The target is CyaY, an iron-sulfur cluster assembly protein from Pseudoalteromonas atlantica. The site is a patch of beta strands and the adjoining loops, and the binder is a 120-residue nanobody.

Target sequence: MNDSQYHQLIDDLLINLEEMLDDVEADIDYESASSILTLIFVNGSKIIINKQPPLHQLWVATKFNGHHFNYQDGLWIDERTGVEFWQFMNDAASKQAEVPVSFPRPTE

Starting nanobody: EVQLLESGGGEVQPGGSLRLSCAASGFTAEVIGSSWYRQAPGKQREWVSEIGGDGSIYYAESVKGRFTISRDNAKNTLYLQMSSLRAEDTAVYYCAKFVVYDDGEQYEHWGQGTLVTVKP

Predicted complex (target, then binder):
């Protein structure tokens, strides 16, 4: 994967996430600045999503921990746990929103 | 300036024990995860253990039951107690701390590593 492909994959992912956030029932605000997307929950907690271009990684900080995702076979996979990004986001956002949150997975 | 310094590595026989330390200094950002990683010669770096910001503790399956992570917040020191060591545990061990700054920038700070050699 070259740098241009990396940036396109992340930019598309962030656009999709923003569109999903506009549609979810839970009250989740978000702010976008350069390469950082910040989700802001009613309880004041945040999920922060950054590019890491030198590593071709997607980094996510939650209230609980930081996570590094690698692009593998069309999916972003947590290098520590092996959990797929959207499944991870469903779980993390549900915990921080304190209500169920489900993001529809984009097609491959 | 942020610094992480590992120590406690060395040579040990199979079944032996070592205690690794990671002294931290200069952190001004919120640390949300403290981790141990290792890298064997010719292999990719792999995650070993972690204490999350909420105090939750996690282990890779390959070390579960043999390694214990802990921290001493008063000394800003992270520990890895290694027991029942095997030849496949031979690696350079790194500590890492995942931080988030006020502007939302995320960063992971790494130490220089300490070598653990388990003789066959």
């Amino acid at each position: 994967m070259n740098d241009s492909q990396y940036h396109q994959l992340i930019d598309d992912l962030l656009i999709n996430l923003e569109e999903m956030l506009d549609d979810v029932e839970a009250d989740i605000d978000y702010e976008s600045a350069s390469s950082i997307l910040t989700l802001i929950f009613v309880n004041g907690s945040k999920i922060i999503i950054n590019k890491q271009p030198p590593l071709h990684q997607l980094w996510v900080a939650t209230k609980f921990n930081g996570h590094h995702f690698n692009y593998q076979d069309g999916l972003w996979i947590d290098e520590r746990t092996g959990v797929e990004f959207w499944q991870f986001m469903n779980d993390a956002a549900s915990k921080q929103a304190e209500v169920p949150v489900s993001f529809p997975r984009p097609t491959e | 300036e942020v610094q992480l310094l590992e120590s406690g590595g060395g040579e040990v026989q199979p079944g032996g024990s070592l205690r690794l330390s990671c002294a931290a200094s200069g952190f001004t950002a919120e640390v949300i995860g403290s981790s141990w990683y290792r890298q064997a010669p010719g292999k990719q770096r792999e995650w070993v253990s972690e204490i999350g910001g909420d105090g939750s503790i996690y282990y890779a399956e390959s070390v579960k039951g043999r390694f214990t992570i802990s921290r001493d917040n008063a000394k800003n020191t992270l520990y890895l107690q290694m027991s029942s060591l095997r030849a496949e545990d031979t690696a350079v061990y790194y500590c890492a701390k995942f931080v988030v700054y006020d502007d939302g920038e995320q960063y992971e700070h790494w130490g220089q590593g300490t070598l653990v050699t388990v003789k066959p």

Every structure and change in binding here is computed, not measured. Numbering runs sequentially along each chain, and residues belong to the nanobody unless marked as the target's. Each round modifies the template, meaning the best design so far.

Round 1 puts isoleucine in place of Gly53, serine in place of Tyr58, tyrosine in place of Gly104 and proline in place of Glu105. Gly53 shares a backbone hydrogen bond with target Phe64, Glu105 rests on target Ile36, and the others make glancing contacts. Carrying these, the nanobody is probably a weaker binder than the template. No reliable pose emerges to explain why.

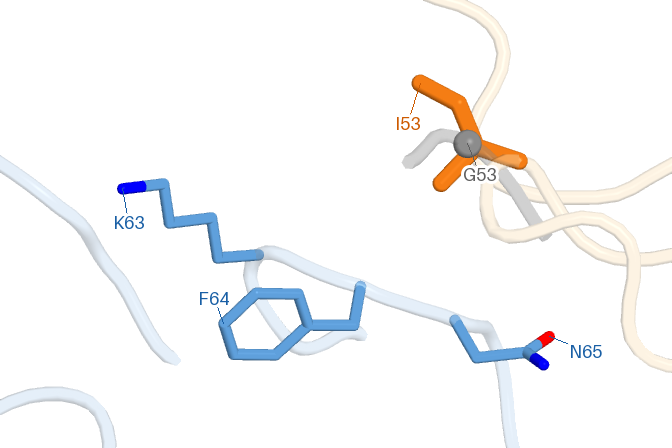
Isoleucine (orange) in place of Gly53 (gray), with target Lys63, Phe64 and Asn65 in blue. In every panel, a dashed line is a polar contact in that particular model; only those that persist from model to model count as bonds in the text.

Round 2 tries serine in place of Tyr107 and arginine in place of Glu108. Tyr107 grazes target Trp59, while Glu108 lies against that ring and hydrogen-bonds to target His68. Predicted binding is preserved, and the template stays. Arg108 keeps those contacts and adds a salt bridge to target Glu79, perhaps offset by Glu50 losing its hydrogen bond to target Asn65.

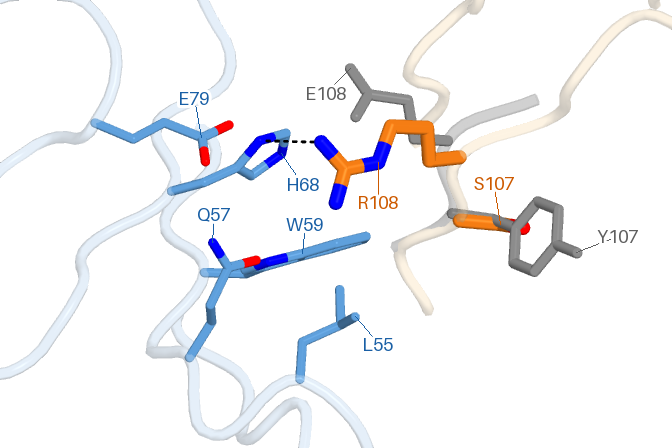
Arginine in place of Glu108 and serine in place of Tyr107, with target Trp59, His68 and Glu79.

Round 3 has glutamine in place of Glu50 and tryptophan in place of Gln106. Glu50 salt-bridges target Arg80. Gln106, in CDR3, sits among target Ile48, Asn50, Trp59 and Ala61, hydrogen-bonding to the backbone of that isoleucine. The pair is predicted to make the nanobody bind worse. With no dependable pose, lost charge and excess bulk are both only guesses.

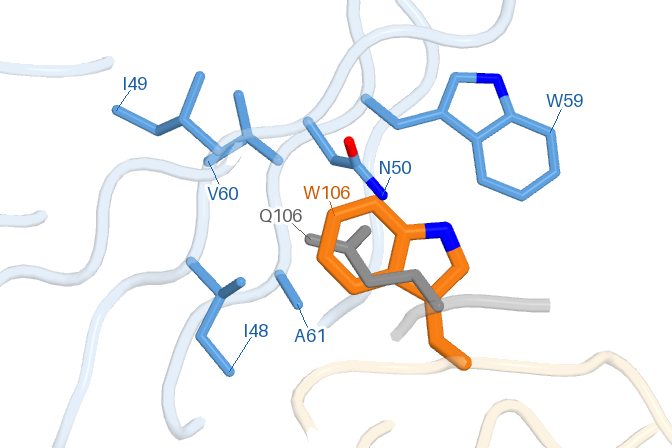
Tryptophan in place of Gln106, with target Ile48, Asn50 and Trp59.

Round 4 brings arginine in place of Tyr58, leucine in place of both Phe98 and Glu105, and phenylalanine in place of Gln106. Besides the contacts already described, this alters the ring that Phe98 lays on target Trp59, Gly66 and His68. The computed effect on binding is detrimental. The pose is too uncertain to single out a cause.

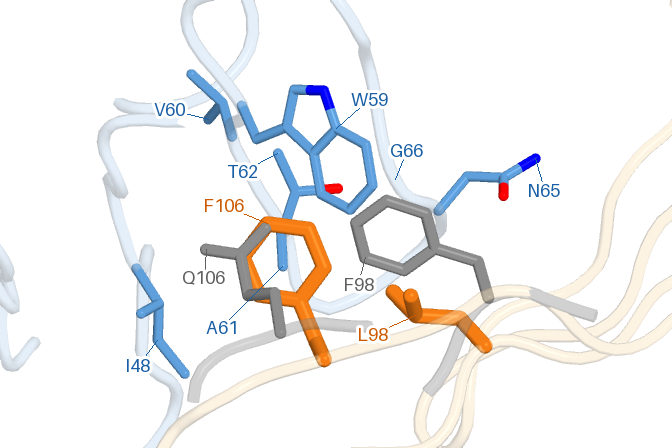
Phenylalanine in place of Gln106 and leucine in place of Phe98, with target Ile48, Trp59 and Gly66.

Round 5 puts alanine in place of Gly52, arginine in place of Gly53 and methionine in place of Gln106. The CDR2 glycines lie by target Phe64, and Gln106 lies on the strands. This variant probably binds no differently from the template. Met106 covers target Ile48, Ile49, Asn50 and Ala61, and Arg53 hydrogen-bonds to the target's Lys63 backbone. Losses elsewhere, including Phe98 against target His68, may cancel any gain.

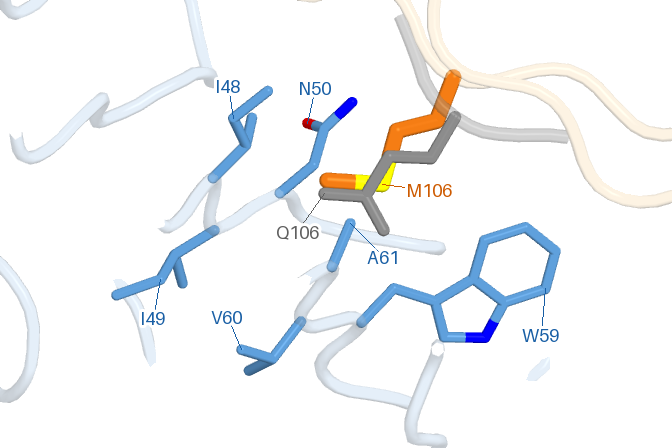
Methionine in place of Gln106, with target Ile48, Ile49, Asn50 and Ala61.

Round 6 tries methionine in place of both Gly53 and Glu108, tryptophan in place of Val100 and serine in place of Gln106. Val100 brushes target Ile48 and Ala61, and the others all hydrogen-bond to the target. Modelled binding is severely impaired, with no trustworthy pose. Serine may be too small to cover the strands, or tryptophan too large to fit beside them.

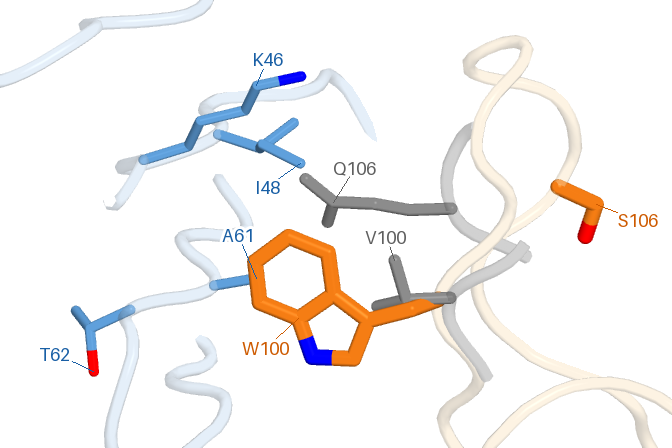
Serine in place of Gln106 and tryptophan in place of Val100, with target Ile48 and Ala61 and the old binder overlaid on the new pose.

Round 7 has threonine in place of Glu50, asparagine in place of Phe98 and histidine in place of Gln106. Glu50 pairs with target Arg80, and the other two lean on target Trp59. The set is predicted to make the nanobody bind far worse. It cannot be placed reliably, but giving up a salt bridge and aromatic packing together is plausibly costly.

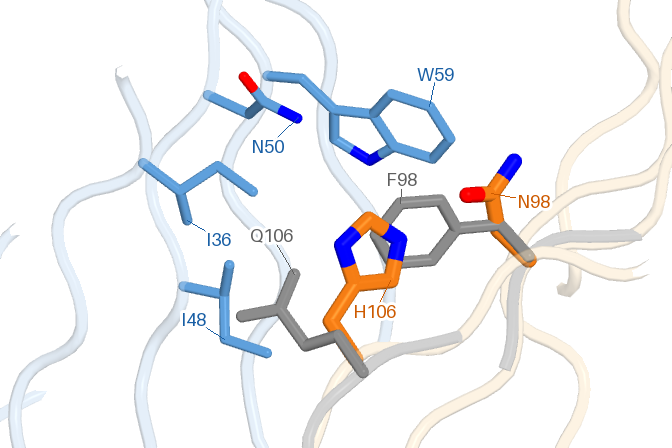
Histidine in place of Gln106 and asparagine in place of Phe98, with target Ile48 and Trp59 and the old binder overlaid on the new pose.

Round 8 brings alanine in place of Gly52, histidine in place of Tyr58, and arginine in place of both Glu105 and Glu108. The first two only skim the target's loops, while the glutamates meet target Ile36, Trp59 and His68. The expected effect on binding is neutral. Arg108 again reaches target Glu79, but Arg105 finds no steady partner, which may be an even trade.

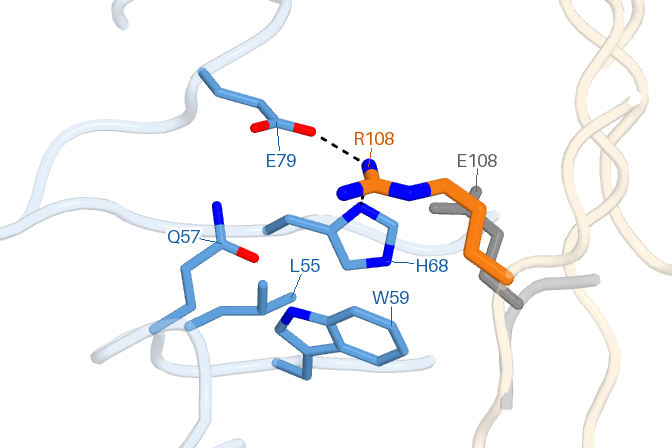
Arginine in place of Glu108, with target Trp59, His68 and Glu79.

Round 9 puts threonine in place of Ile57, asparagine in place of Tyr58 and arginine in place of Glu105. Ile57 has no lasting contact, Tyr58 grazes target Arg80, and Glu105 rests on target Ile36. The result is probably a stronger binder, and it becomes the template. The contacts do not explain this: Thr57 and Asn58 engage nothing steadily, and Arg105 only brushes target Ile36 and Asn50.

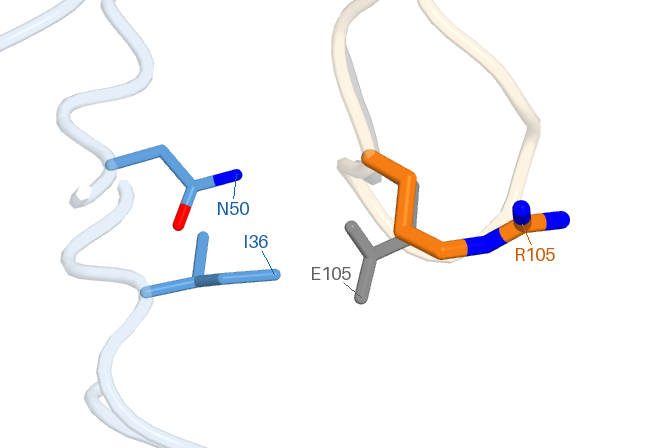
Arginine in place of Glu105, with target Ile36 and Asn50.

Round 10 tries isoleucine in place of Glu30, tyrosine in place of Gly104 and aspartate in place of Tyr107. Glu30 has no steady partner, and the others skim the strands. Predicted binding is preserved, so the template stands. Tyr104 settles against target Ile36, Lys46 and Ile48, but Gln106 loses a backbone hydrogen bond to target Gln52, possibly balancing the added packing.

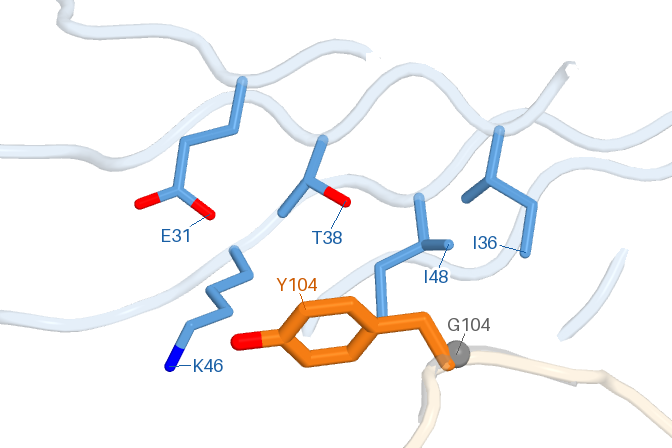
Tyrosine in place of Gly104, with target Ile36, Lys46 and Ile48.

Round 11 has arginine in place of both Gly53 and Glu108, glycine in place of Tyr101 and alanine in place of Arg105. In this template Glu108 hydrogen-bonds to target His68 and salt-bridges target Arg80, while the rest touch little or nothing. The prediction is that the nanobody binds far worse. No credible pose results, though the charge reversal or a floppier CDR3 could contribute.

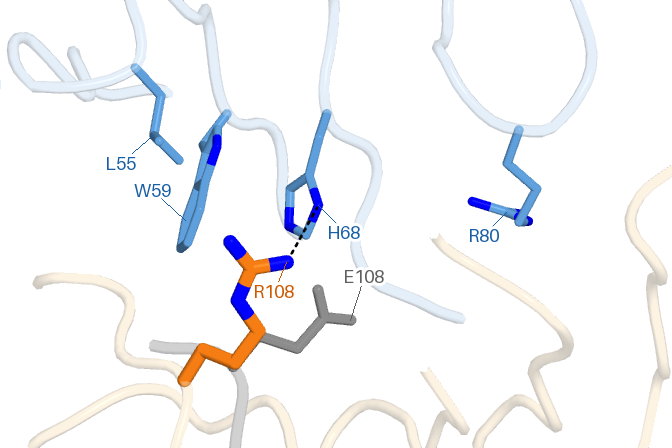
Arginine in place of Glu108, with target Trp59, His68 and Arg80.

Round 12 brings glutamine in place of Ile32 and glutamate in place of Gly33, both in CDR1. Ile32 presses on target Asn65, which Gly33 just reaches. The computed effect on binding is strongly detrimental. The pose is unresolved, but this spot may have little room for long polar side chains.

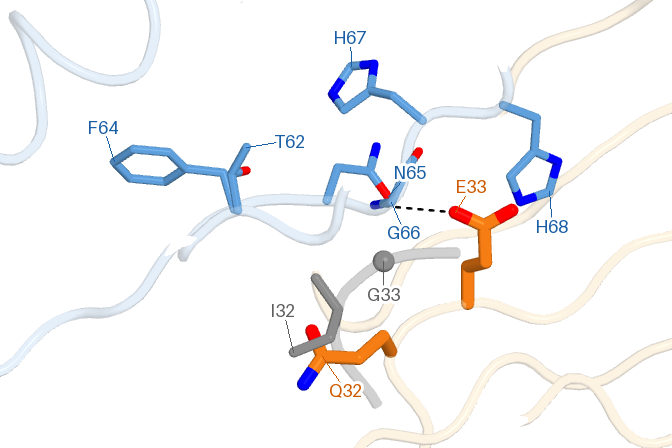
Glutamine in place of Ile32 and glutamate in place of Gly33, with target Phe64, Asn65 and Gly66.

Round 13 puts arginine in place of Gly53 and methionine in place of Gln106. Here Gly53 grazes target Phe64, while Gln106 touches target Trp59 and hydrogen-bonds to target Ile48 and Gln52. Carrying both, the nanobody is probably a stronger binder and becomes the template. Arg53 shares a backbone hydrogen bond with target Phe64, and Met106 spreads over target Ile48, Ile49, Asn50, Trp59, Val60 and Ala61. A flexible nonpolar chain seems to suit this largely hydrophobic patch, although neither substitution is tested alone. The same pair was neutral in round 5, with Ala52 and an earlier template.

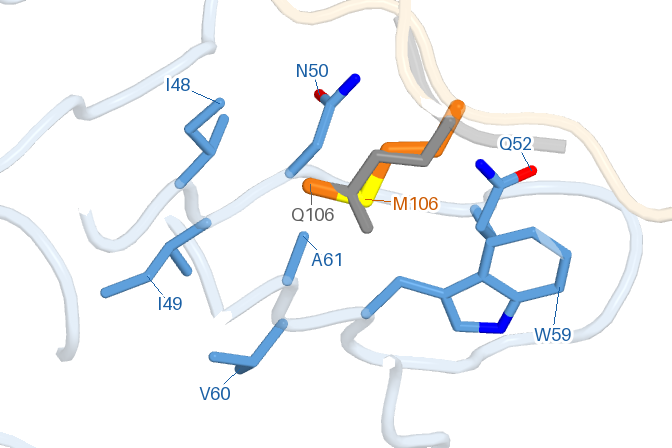
Methionine in place of Gln106, with target Ile48, Asn50, Trp59 and Ala61.

Round 14 tries alanine in place of Gly52, which skims target Phe64 and Asn65, and arginine in place of Glu108, which meets target Trp59 and His68. Modelled binding is impaired. Arg108 bridges to target Glu79, but Ala52 presses on target Asn65 and Asp54 loses its packing against target Phe64. The added methyl group may be nudging CDR2 out of position.

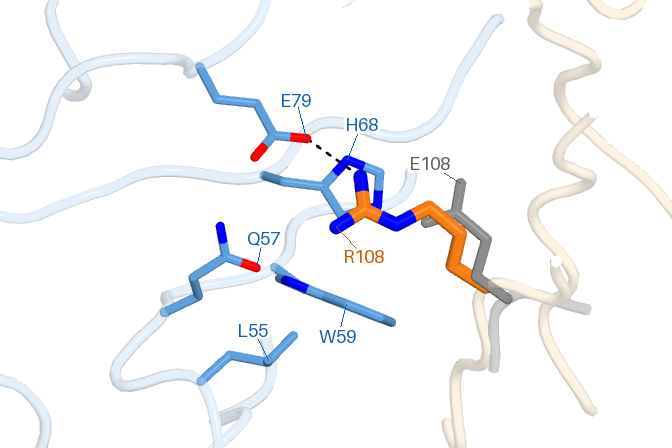
Arginine in place of Glu108, with target Trp59, His68 and Glu79.

Round 15 has asparagine in place of Gly104, serine in place of Arg105 and arginine in place of Glu108. The first two brush target Ile36 and Asn50, and Glu108 meets target Trp59 and His68. These are predicted to make the nanobody bind slightly worse. Asn104 hydrogen-bonds to target Thr38 and Arg108 pairs with target Glu79. However, Asp54 slips off target Phe64 and Met106 off target Val60, which may outweigh the polar gains.

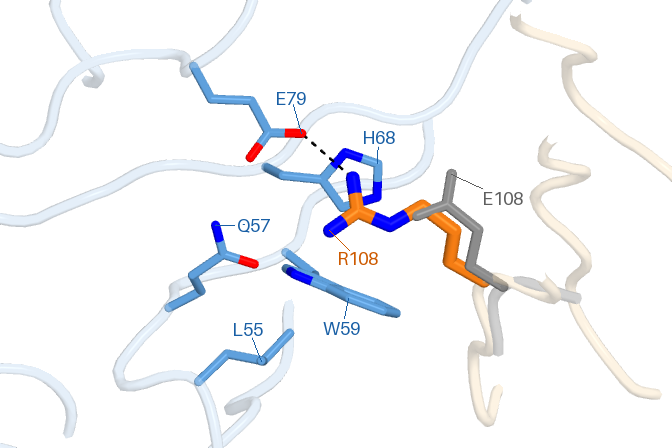
Arginine in place of Glu108, with target Gln57, Trp59, His68 and Glu79.

Round 16 brings tyrosine in place of Asn58, isoleucine in place of Val100, serine in place of Tyr107 and arginine in place of Glu108. Asn58 has no steady contact, Val100 grazes target Ile48, Tyr107 grazes target Trp59, and Glu108 sits as before. The expected effect on binding is slightly favorable, making this the template. Tyr58 hydrogen-bonds to target Asn65, the larger Ile100 rests on target Ile48, and Arg108 lies along target Trp59 and His68 while bridging to target Glu79. Since Ser107 with Arg108 was neutral earlier, the gain may depend on the combination.

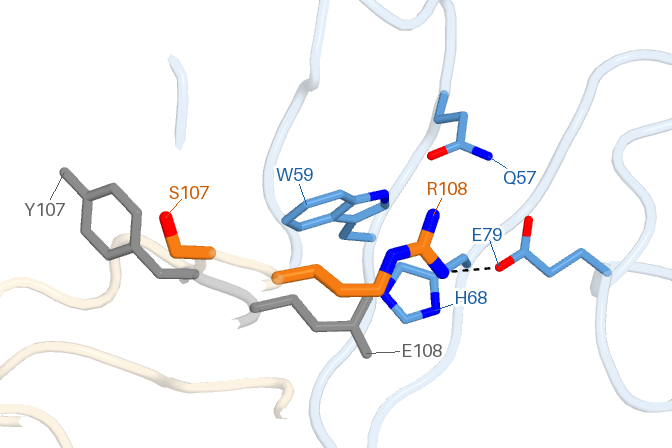
Arginine in place of Glu108 and serine in place of Tyr107, with target Trp59, His68 and Glu79.

Round 17 puts phenylalanine in place of Asp54, which leans on target Phe64, and valine in place of Ser107, which skims target Trp59. This variant probably binds no differently and is not kept. The new residues make much the same contacts as the old, suggesting that extra hydrophobicity buys little here.

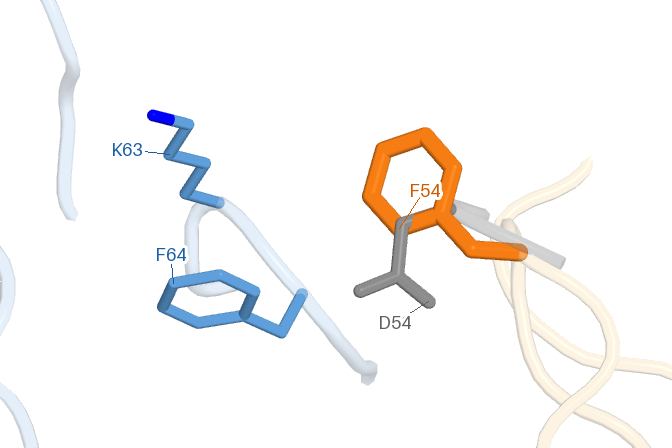
Phenylalanine in place of Asp54, with target Lys63 and Phe64.

Round 18 tries alanine in place of Gly52, lightly touching target Phe64 and Asn65, and arginine in place of Tyr101, which has no steady partner. Predicted binding is impaired. Arg101 is likewise unengaged, while Ala52 presses on target Asn65. Arg53 loses its backbone bond to target Phe64 and Phe98 its packing on target Trp59, so crowding may have shifted the fit.

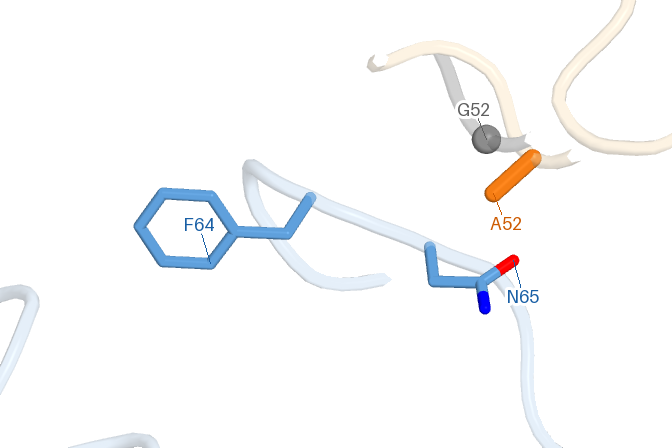
Alanine in place of Gly52, with target Phe64 and Asn65.

Round 19 has alanine in place of Gly52, glycine in place of Arg53 and tyrosine in place of Ser107. Arg53 lies along target Lys63 and Phe64 and hydrogen-bonds to the target's Thr62 backbone, while the others touch only lightly. The set is predicted to make the nanobody bind far worse. Gly53 keeps just the backbone bond to target Phe64, Ala52 leans on that residue, and Tyr107 has no stable contact. Met106 also loses part of its hold on the strands. Removing the arginine side chain likely contributes, though it is not isolated.

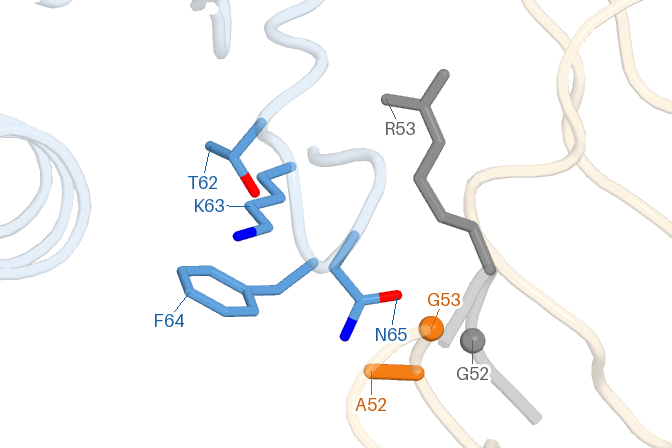
Glycine in place of Arg53 and alanine in place of Gly52, with target Thr62, Lys63, Phe64 and Asn65.

The best design is the round 16 template, which differs from the start by Arg53, Thr57, Ile100, Arg105, Met106, Ser107 and Arg108. It is predicted to bind far better than the starting nanobody, with moderate confidence in the modelled interface.

Final sequence: EVQLLESGGGEVQPGGSLRLSCAASGFTAEVIGSSWYRQAPGKQREWVSEIGRDGSTYYAESVKGRFTISRDNAKNTLYLQMSSLRAEDTAVYYCAKFVIYDDGRMSRHWGQGTLVTVKP

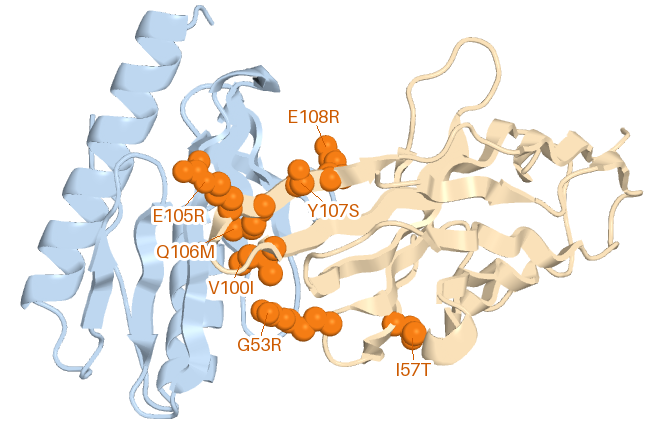
The whole final complex, with the target pale blue, the binder pale orange and side chains that differ from the start as orange spheres.

On the target's strands, the predictions favor nonpolar cover from CDR3: flexible Met106 across target Ile48, Trp59 and Ala61, aromatic Phe98 on target Trp59 and His68, and Ile100 on target Ile48. On the loops they favor a long hydrogen-bonding side chain, Arg53, along target Thr62 to Phe64, and acidic Glu50 with Trp47 against target Arg80. Arg108 can pair with target Glu79, but that bridge appears in better, unchanged and worse designs alike.

What to avoid is less certain, because substitutions always come in groups. Designs with a ring or serine at position 106, without Glu50 or Phe98, or with long polar residues at 32 and 33 are all predicted to bind worse. Alanine at 52 never features in an improvement, so the predictions favor leaving glycine there, where CDR2 passes close to the target's loop.